The target is a bacterial addiction module antitoxin.

Target sequence: MTTISRFDVSEFLDDDELVAEYLTAAMDDENPDVFIGALGDVAKARGIAEIAKASGLGRESLYKSLRGGSKARFETLHKIVQTLGLKMTIVANGPSS

Starting minibinder sequence: NKRRKLIRAIAKLLVEARRLIVKKAASGYSFNPFDYDKNPEFQEILSEIAEKAKKLIKELEKQ

Backbone model:
């Protein structure tokens, strides 16, 4: 097949409602790397250089924090979420948890 | 309601794609997680999900 298909999750993330739904669903996964990677997709969609500047993190630190297996500190992830203009909310599980 | 259902379906596909990327990356440990779109091995494992997501995005744009 000669068709070059480059699937990049970040290209789907123009819609704020989709962004919120994506991150929420990714956070439900037992593997925290799923959420960390999803957050990286959103950061890529918004512009890595801009997020690095606004958060005060260097580009290399941002890469390290958002790569799989990074064991990023919650403090770092929280700053990234805030820099992206997002809010984390804790909601009680329903009866079917 | 139709728009919200589409958004949830797309989000689910994107999470599935991210799960596959995480699983593949764990086998390697050294890769740039922001450049998987240029890596043929990642693109191959994501091809079915990509096709489905592109179809749903087109449907969402009609809403």
């Amino acid at each position: 097949m000669t068709t070059i298909s480059r699937f990049d999750v970040s290209e789907f993330l123009d819609d704020d409602e989709l962004v919120a739904e994506y991150l929420t669903a990714a956070m439900d996964d037992e593997n925290p790397d799923v959420f960390i990677g999803a957050l990286g997709d959103v950061a890529k969609a918004r512009g890595i250089a801009e997020i690095a500047k606004a958060s005060g993190l260097g580009r290399e630190s941002l890469y390290k924090s958002l790569r799989g297996g990074s064991k990023a500190r919650f403090e770092t992830l929280h700053k990234i979420v805030q820099t992206l203009g997002l809010k984390m909310t804790i909601v009680a599980n329903g009866p079917s948890s | 309601n139709k728009r919200r259902k589409l958004i949830r379906a797309i989000a689910k596909l994107l999470v599935e794609a991210r799960r596959l990327i995480v699983k593949k990356a764990a086998s390697g440990y050294s890769f740039n997680p922001f450049d998987y779109d240029k890596n043929p091995e990642f693109q191959e494992i994501l091809s079915e999900i990509a096709e489905k997501a592109k179809k749903l995005i087109k449907e969402l744009e009609k809403q």

All structures and effects described here come from computation, and none has been measured in an experiment.

Design 1 makes the substitution Tyr29Phe in a binder loop, where the tyrosine has no lasting contact with the target. The change appears to have no effect on predicted binding. Phe29 also stays free of the target, which probably explains why the hydroxyl is dispensable. The starting sequence remains the running best.

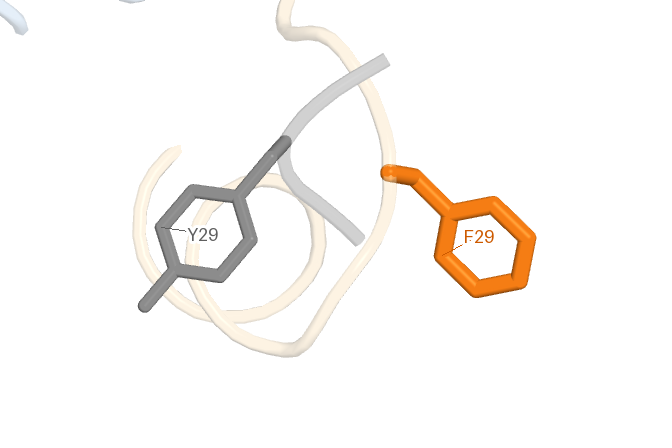
Tyr29Phe is shown with the old binder laid onto the new pose, the old side chain gray and the new one orange; target residues, blue in close-ups, are too distant to be drawn. Each close-up shows one of several predicted models, with close polar atoms joined by dashes; the description keeps to bonds found in a majority of the models.

Design 2 makes Ala50Gly in helix 3, removing a methyl group that rests against target Phe7. It seems that this substitution, placed in the running best, is inconsequential for predicted binding. Gly50 only grazes target Phe7 and Phe12, so the methyl contact probably contributes little.

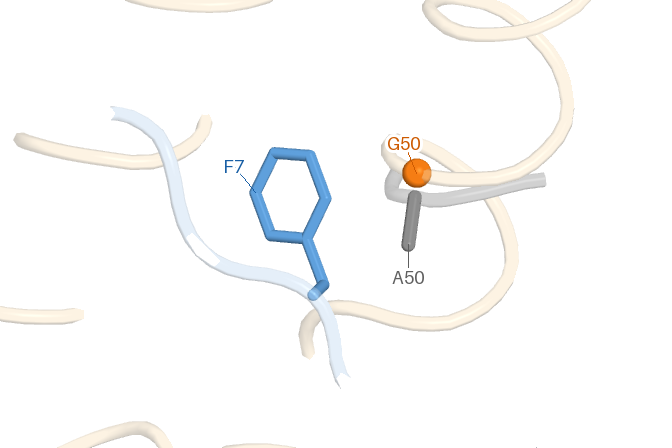
Ala50Gly is shown beside target Phe7.

Design 3 enlarges two side chains of helix 3 with Ile49Phe/Ala53Leu. Ile49 brushes target Phe7, and Ala53 lies against target Phe12. In the calculations, the pair appears neutral. Phe49 finds no steady partner, while Leu53 meets target Phe7 and binder Leu14 loses target Phe12. The added bulk may simply exchange one contact for another.

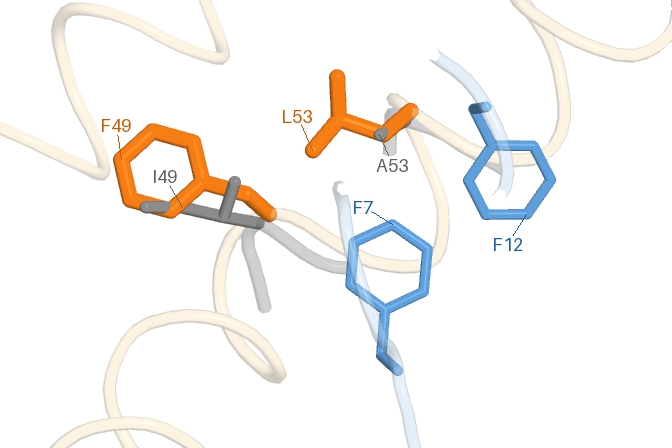
Ile49Phe/Ala53Leu is shown with target Phe7 and Phe12.

Design 4 makes Ala26Gln in helix 1, where the alanine has no consistent target contact. The substitution appears to leave predicted binding unchanged. The longer glutamine just reaches target Asn31 and Asp33, presumably too lightly to matter.

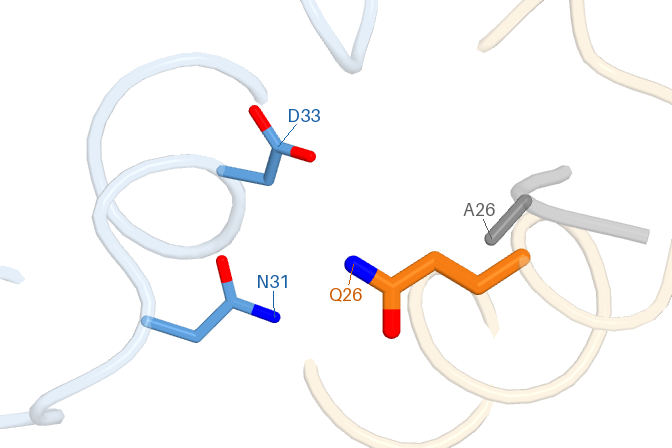
Ala26Gln is shown with target Asn31 and Asp33.

Design 5 alters helix 2 with Tyr36Asn/Asp37Lys. Tyr36 lies against target Asp8 and Val9 and hydrogen-bonds to the Val9 backbone. Asp37 forms a salt bridge with target Lys44 but also sits against the like-charged Asp8. Together, the substitutions seem inconsequential for predicted binding. Neither new residue holds a target contact, so the contacts alone do not explain why the loss is tolerated.

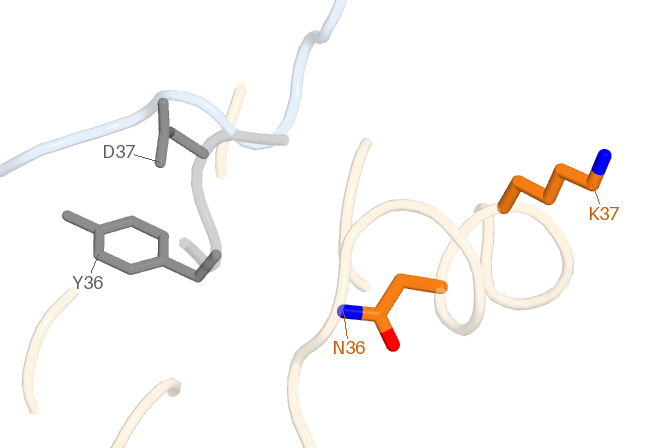
Tyr36Asn/Asp37Lys is shown with the old binder laid onto the new pose and no target residue near enough to draw.

Design 6 makes Ile7Val/Arg18Tyr in helix 1. Ile7 touches target Glu17, Leu18 and Glu21, while Arg18 lies across target Val34 and Gly37 and forms a salt bridge with Asp41. As modelled, the pair appears to compromise binding severely. Val7 keeps the same partners, and Tyr18 hydrogen-bonds to target Asp41 and the Gly37 backbone, but binder residues 18, 19 and 22 all lose their packing against target Val34. Neutral hydrogen bonds may be a poor replacement for that packing and the charge pair, although the smaller valine could share the blame.

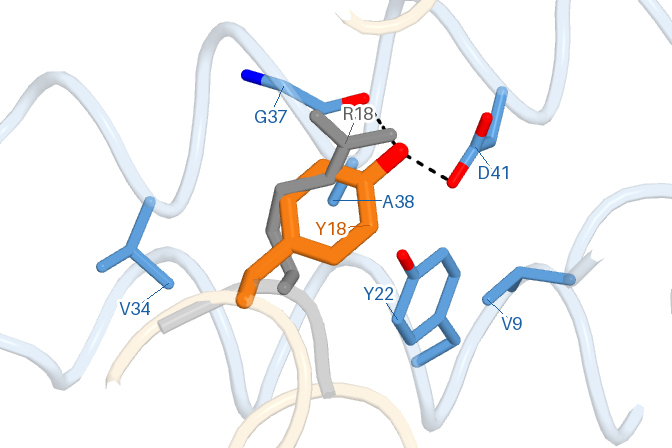
Arg18Tyr is shown among target Tyr22, Val34, Gly37 and Asp41.

Design 7 preserves charge with Arg19Lys/Asp37Glu. Arg19, in helix 1, pairs with target Asp29 and touches Val34, while Asp37 sits by target Asp8 and Lys44. The substitutions appear to have no effect on predicted binding. Both salt bridges survive, as does the negative charge beside target Asp8, so the electrostatic balance is probably much the same.

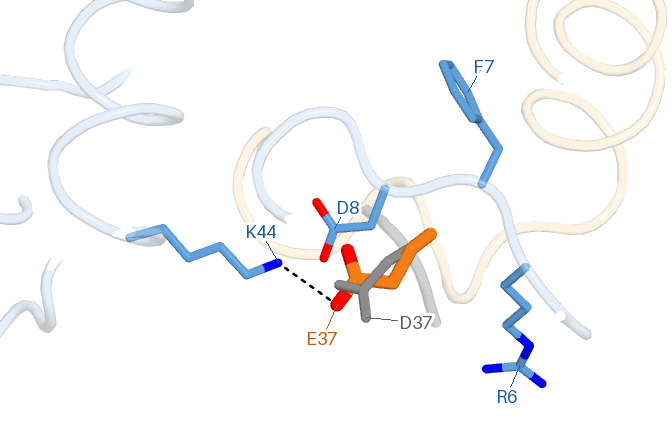
Asp37Glu is shown with target Arg6, Phe7, Asp8 and Lys44.

Design 8 makes Tyr29Lys, placing a charge at the loop position that lacks a target partner. In the running best, it seems inconsequential for computed binding. Lys29 makes no steady contact either, which suggests a tolerant position, although nearby binder Phe31 now touches target Gly68.

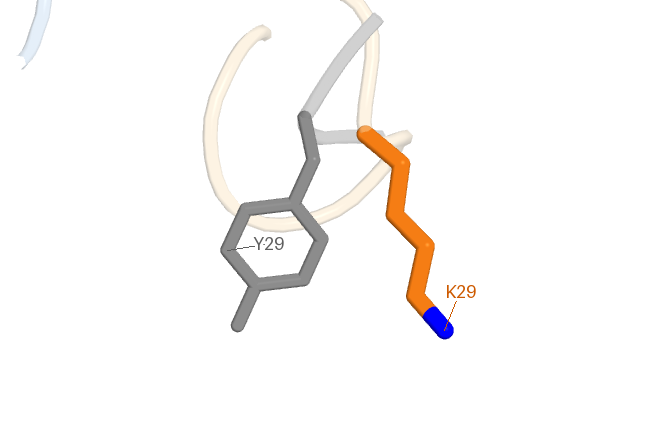
Tyr29Lys is shown with the old binder laid onto the new pose and no target residue in drawing range.

Design 9 makes Asp37Lys alone, replacing the aspartate that pairs with target Lys44 and abuts target Asp8. In the calculations, it appears to boost binding. Lys37 lies against target Arg6 and Asp8 and forms a salt bridge with Glu11. A positive charge near these acidic residues probably gains more than is lost with the old bridge. Comparison with design 5 suggests that Tyr36Asn cancels this benefit. Design 9 becomes the running best, and Lys37 is carried forward.

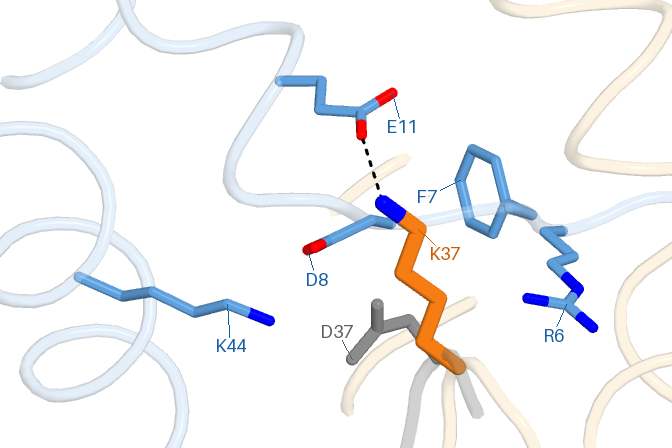
Asp37Lys is shown with target Arg6, Asp8, Glu11 and Lys44.

Design 10 adds Arg3Lys/Tyr36Lys. Arg3, in helix 1, forms salt bridges with target Asp15 and Glu17, and Tyr36 now hydrogen-bonds to target Asp8 and the Val9 backbone. The pair appears to impair predicted binding. Lys3 only skims target Glu17, Lys36 has no steady partner, and the binder shifts on the target. Lysine may span two carboxylates less well than the broad guanidinium of arginine, and it lacks the packing surface of a tyrosine ring. Either loss could be responsible.

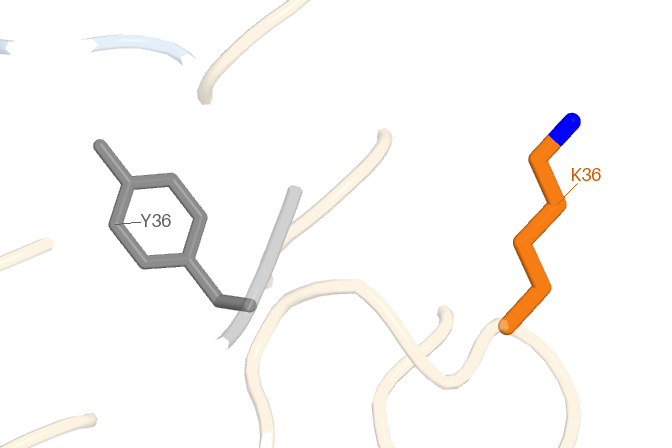
Tyr36Lys is shown with the old binder laid onto the new pose and no target residue close enough to appear.

Design 11 makes Arg8Lys in helix 1, where the arginine of the running best just brushes target Glu21. It seems that this exchange is inconsequential for predicted binding. Lys8 settles against Glu21, but with the charge unchanged, the closer contact probably adds little.

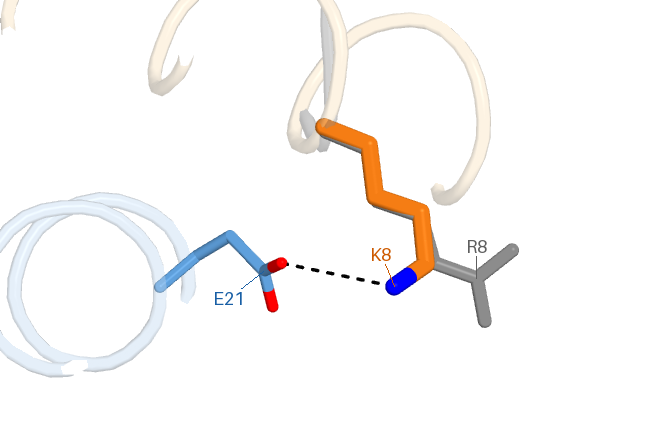
Arg8Lys is shown beside target Glu21.

Design 12 makes Ala53Val at the helix 3 position that touches target Phe12. As computed, the substitution appears neutral. Val53 reaches both target Phe7 and Phe12, but binder Leu14 loses Phe12, as it does in design 3. Again, a larger side chain seems to redistribute the packing without improving it.

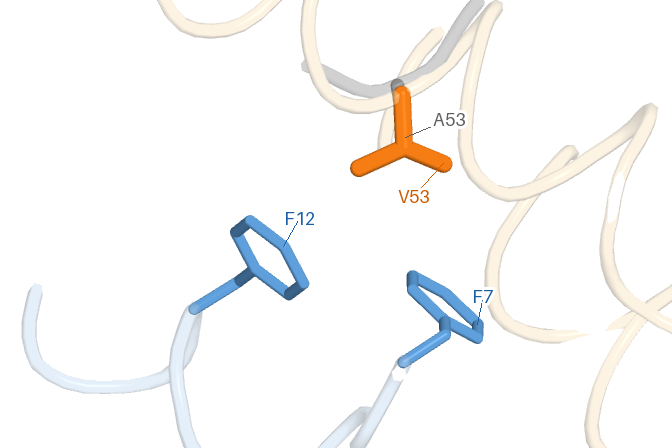
Ala53Val is shown with target Phe7 and Phe12.

Design 13 makes Arg8Met/Leu14Val in helix 1. Arg8 grazes target Glu21, and Leu14 sits among target Val9, Phe12 and Tyr22. The pair appears to impair predicted binding greatly. The complex can no longer be modelled reliably, so no new contacts can be assigned. A plausible cause is that valine, shorter and less suited to a helix, fails to fill the hydrophobic site, but neither substitution is tested alone.

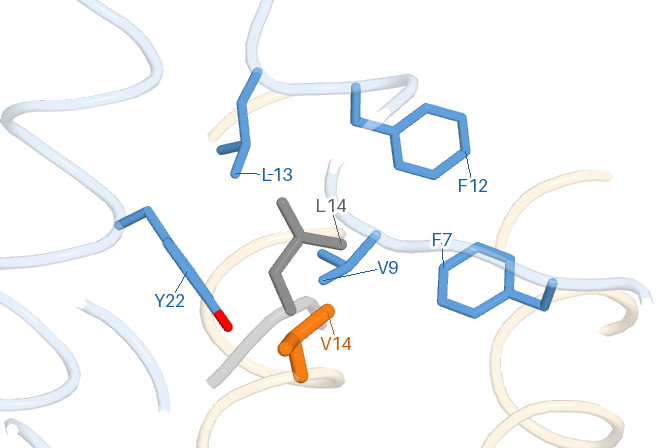
Leu14Val is shown with target Phe7, Val9, Phe12, Leu13 and Tyr22.

Design 14 makes Arg8Tyr, exchanging the charged side chain near target Glu21 for an aromatic one. Placed in the running best, it seems inconsequential for predicted binding. Tyr8 rests against Glu21. Position 8 thus appears not to need a positive charge, which points further toward Leu14Val as the likelier problem in design 13.

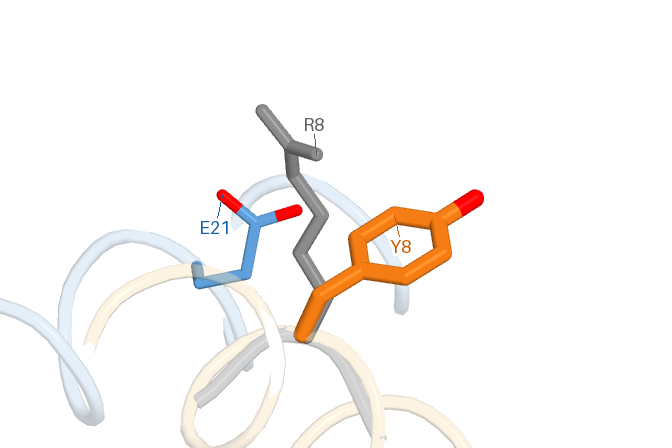
Arg8Tyr is shown beside target Glu21.

Design 15 makes Asp35Ala/Lys37Arg in helix 2. Asp35 has no steady target partner, while Lys37 contacts target Arg6, Asp8 and Glu11. In the calculations, the pair appears to boost binding. Ala35 remains off the interface, and Arg37 lies against target Ser5 without a salt bridge. Elsewhere, binder Ile21 gains target Phe7 and binder Phe31 gains target Asp33 and Gly69, while binder Phe34 and Tyr36 give up some packing. The benefit may come from this wider rearrangement. Both substitutions are carried forward in the new running best.

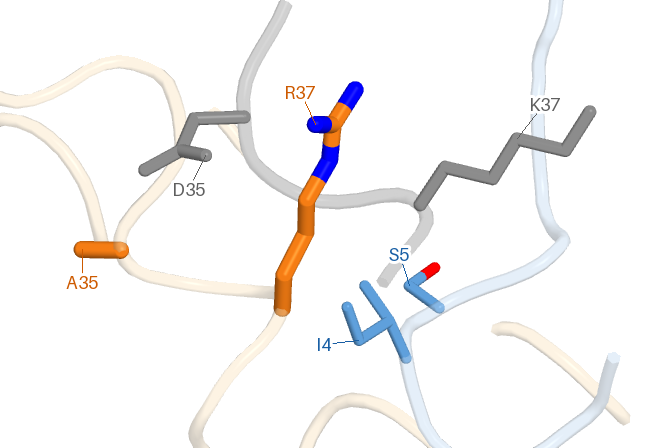
Asp35Ala/Lys37Arg is shown with target Ile4 and Ser5, the old binder laid onto the new pose.

Design 16 makes Arg37Lys, replacing the arginine that touches target Ser5 while keeping Ala35. The reversal appears to impair predicted binding. Lys37 now holds no target contact, binder Ile21 loses target Phe7, and binder Phe31 loses target Asp33 and Gly68. This single change isolates an advantage of arginine when Ala35 is present. Since both residues are positive, the reach or shape of arginine probably matters as well as its charge.

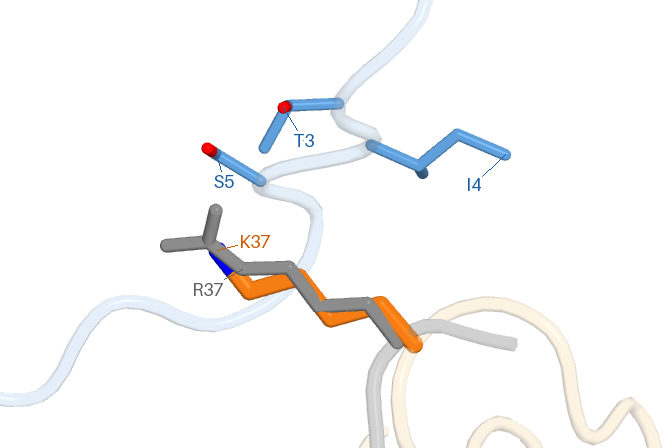
Arg37Lys is shown with target Thr3, Ile4 and Ser5.

The best design overall is design 15, which differs from the start by Asp35Ala/Asp37Arg. Its interface is modelled with confidence, and it is predicted to bind better than the starting minibinder.

Final sequence: NKRRKLIRAIAKLLVEARRLIVKKAASGYSFNPFAYRKNPEFQEILSEIAEKAKKLIKELEKQ

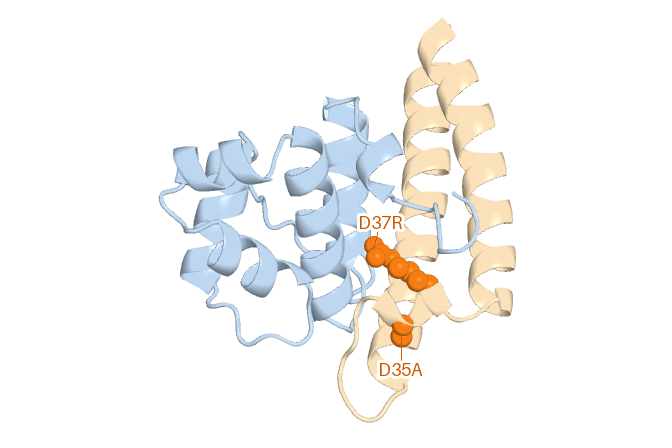
The final complex is shown with the target pale blue, the binder pale orange and the side chains changed by Asp35Ala/Asp37Arg as orange spheres.

Against this target, the predictions favor a binder whose helix 1 presents a hydrophobic face flanked by positive charges. Binder Ile7, Ile10, Ala11 and Val15 cover the target helix around Leu18 and Tyr22, and binder Leu14 fits among target Val9, Phe12 and Tyr22. Binder Arg3 pairs with target Asp15 and Glu17, Arg18 with target Asp41, and Arg19 with target Asp29, where lysine also seems to serve. Target Phe7 and Phe12 are covered by binder Ala17 and Ile21 and by the largely nonpolar face of helix 3, where extra bulk at positions 49 and 53 brings no computed gain.

In helix 2, the predictions favor keeping Tyr36 and replacing the acid at position 37 with a basic residue, preferably arginine alongside Ala35. Binder positions 8, 26, 29 and 50 tolerate the single substitutions tried. The changes to avoid are shortening Leu14, replacing Arg18 with tyrosine, and giving up the contacts of Arg3 or Tyr36, although each of these cautions is inferred from paired substitutions.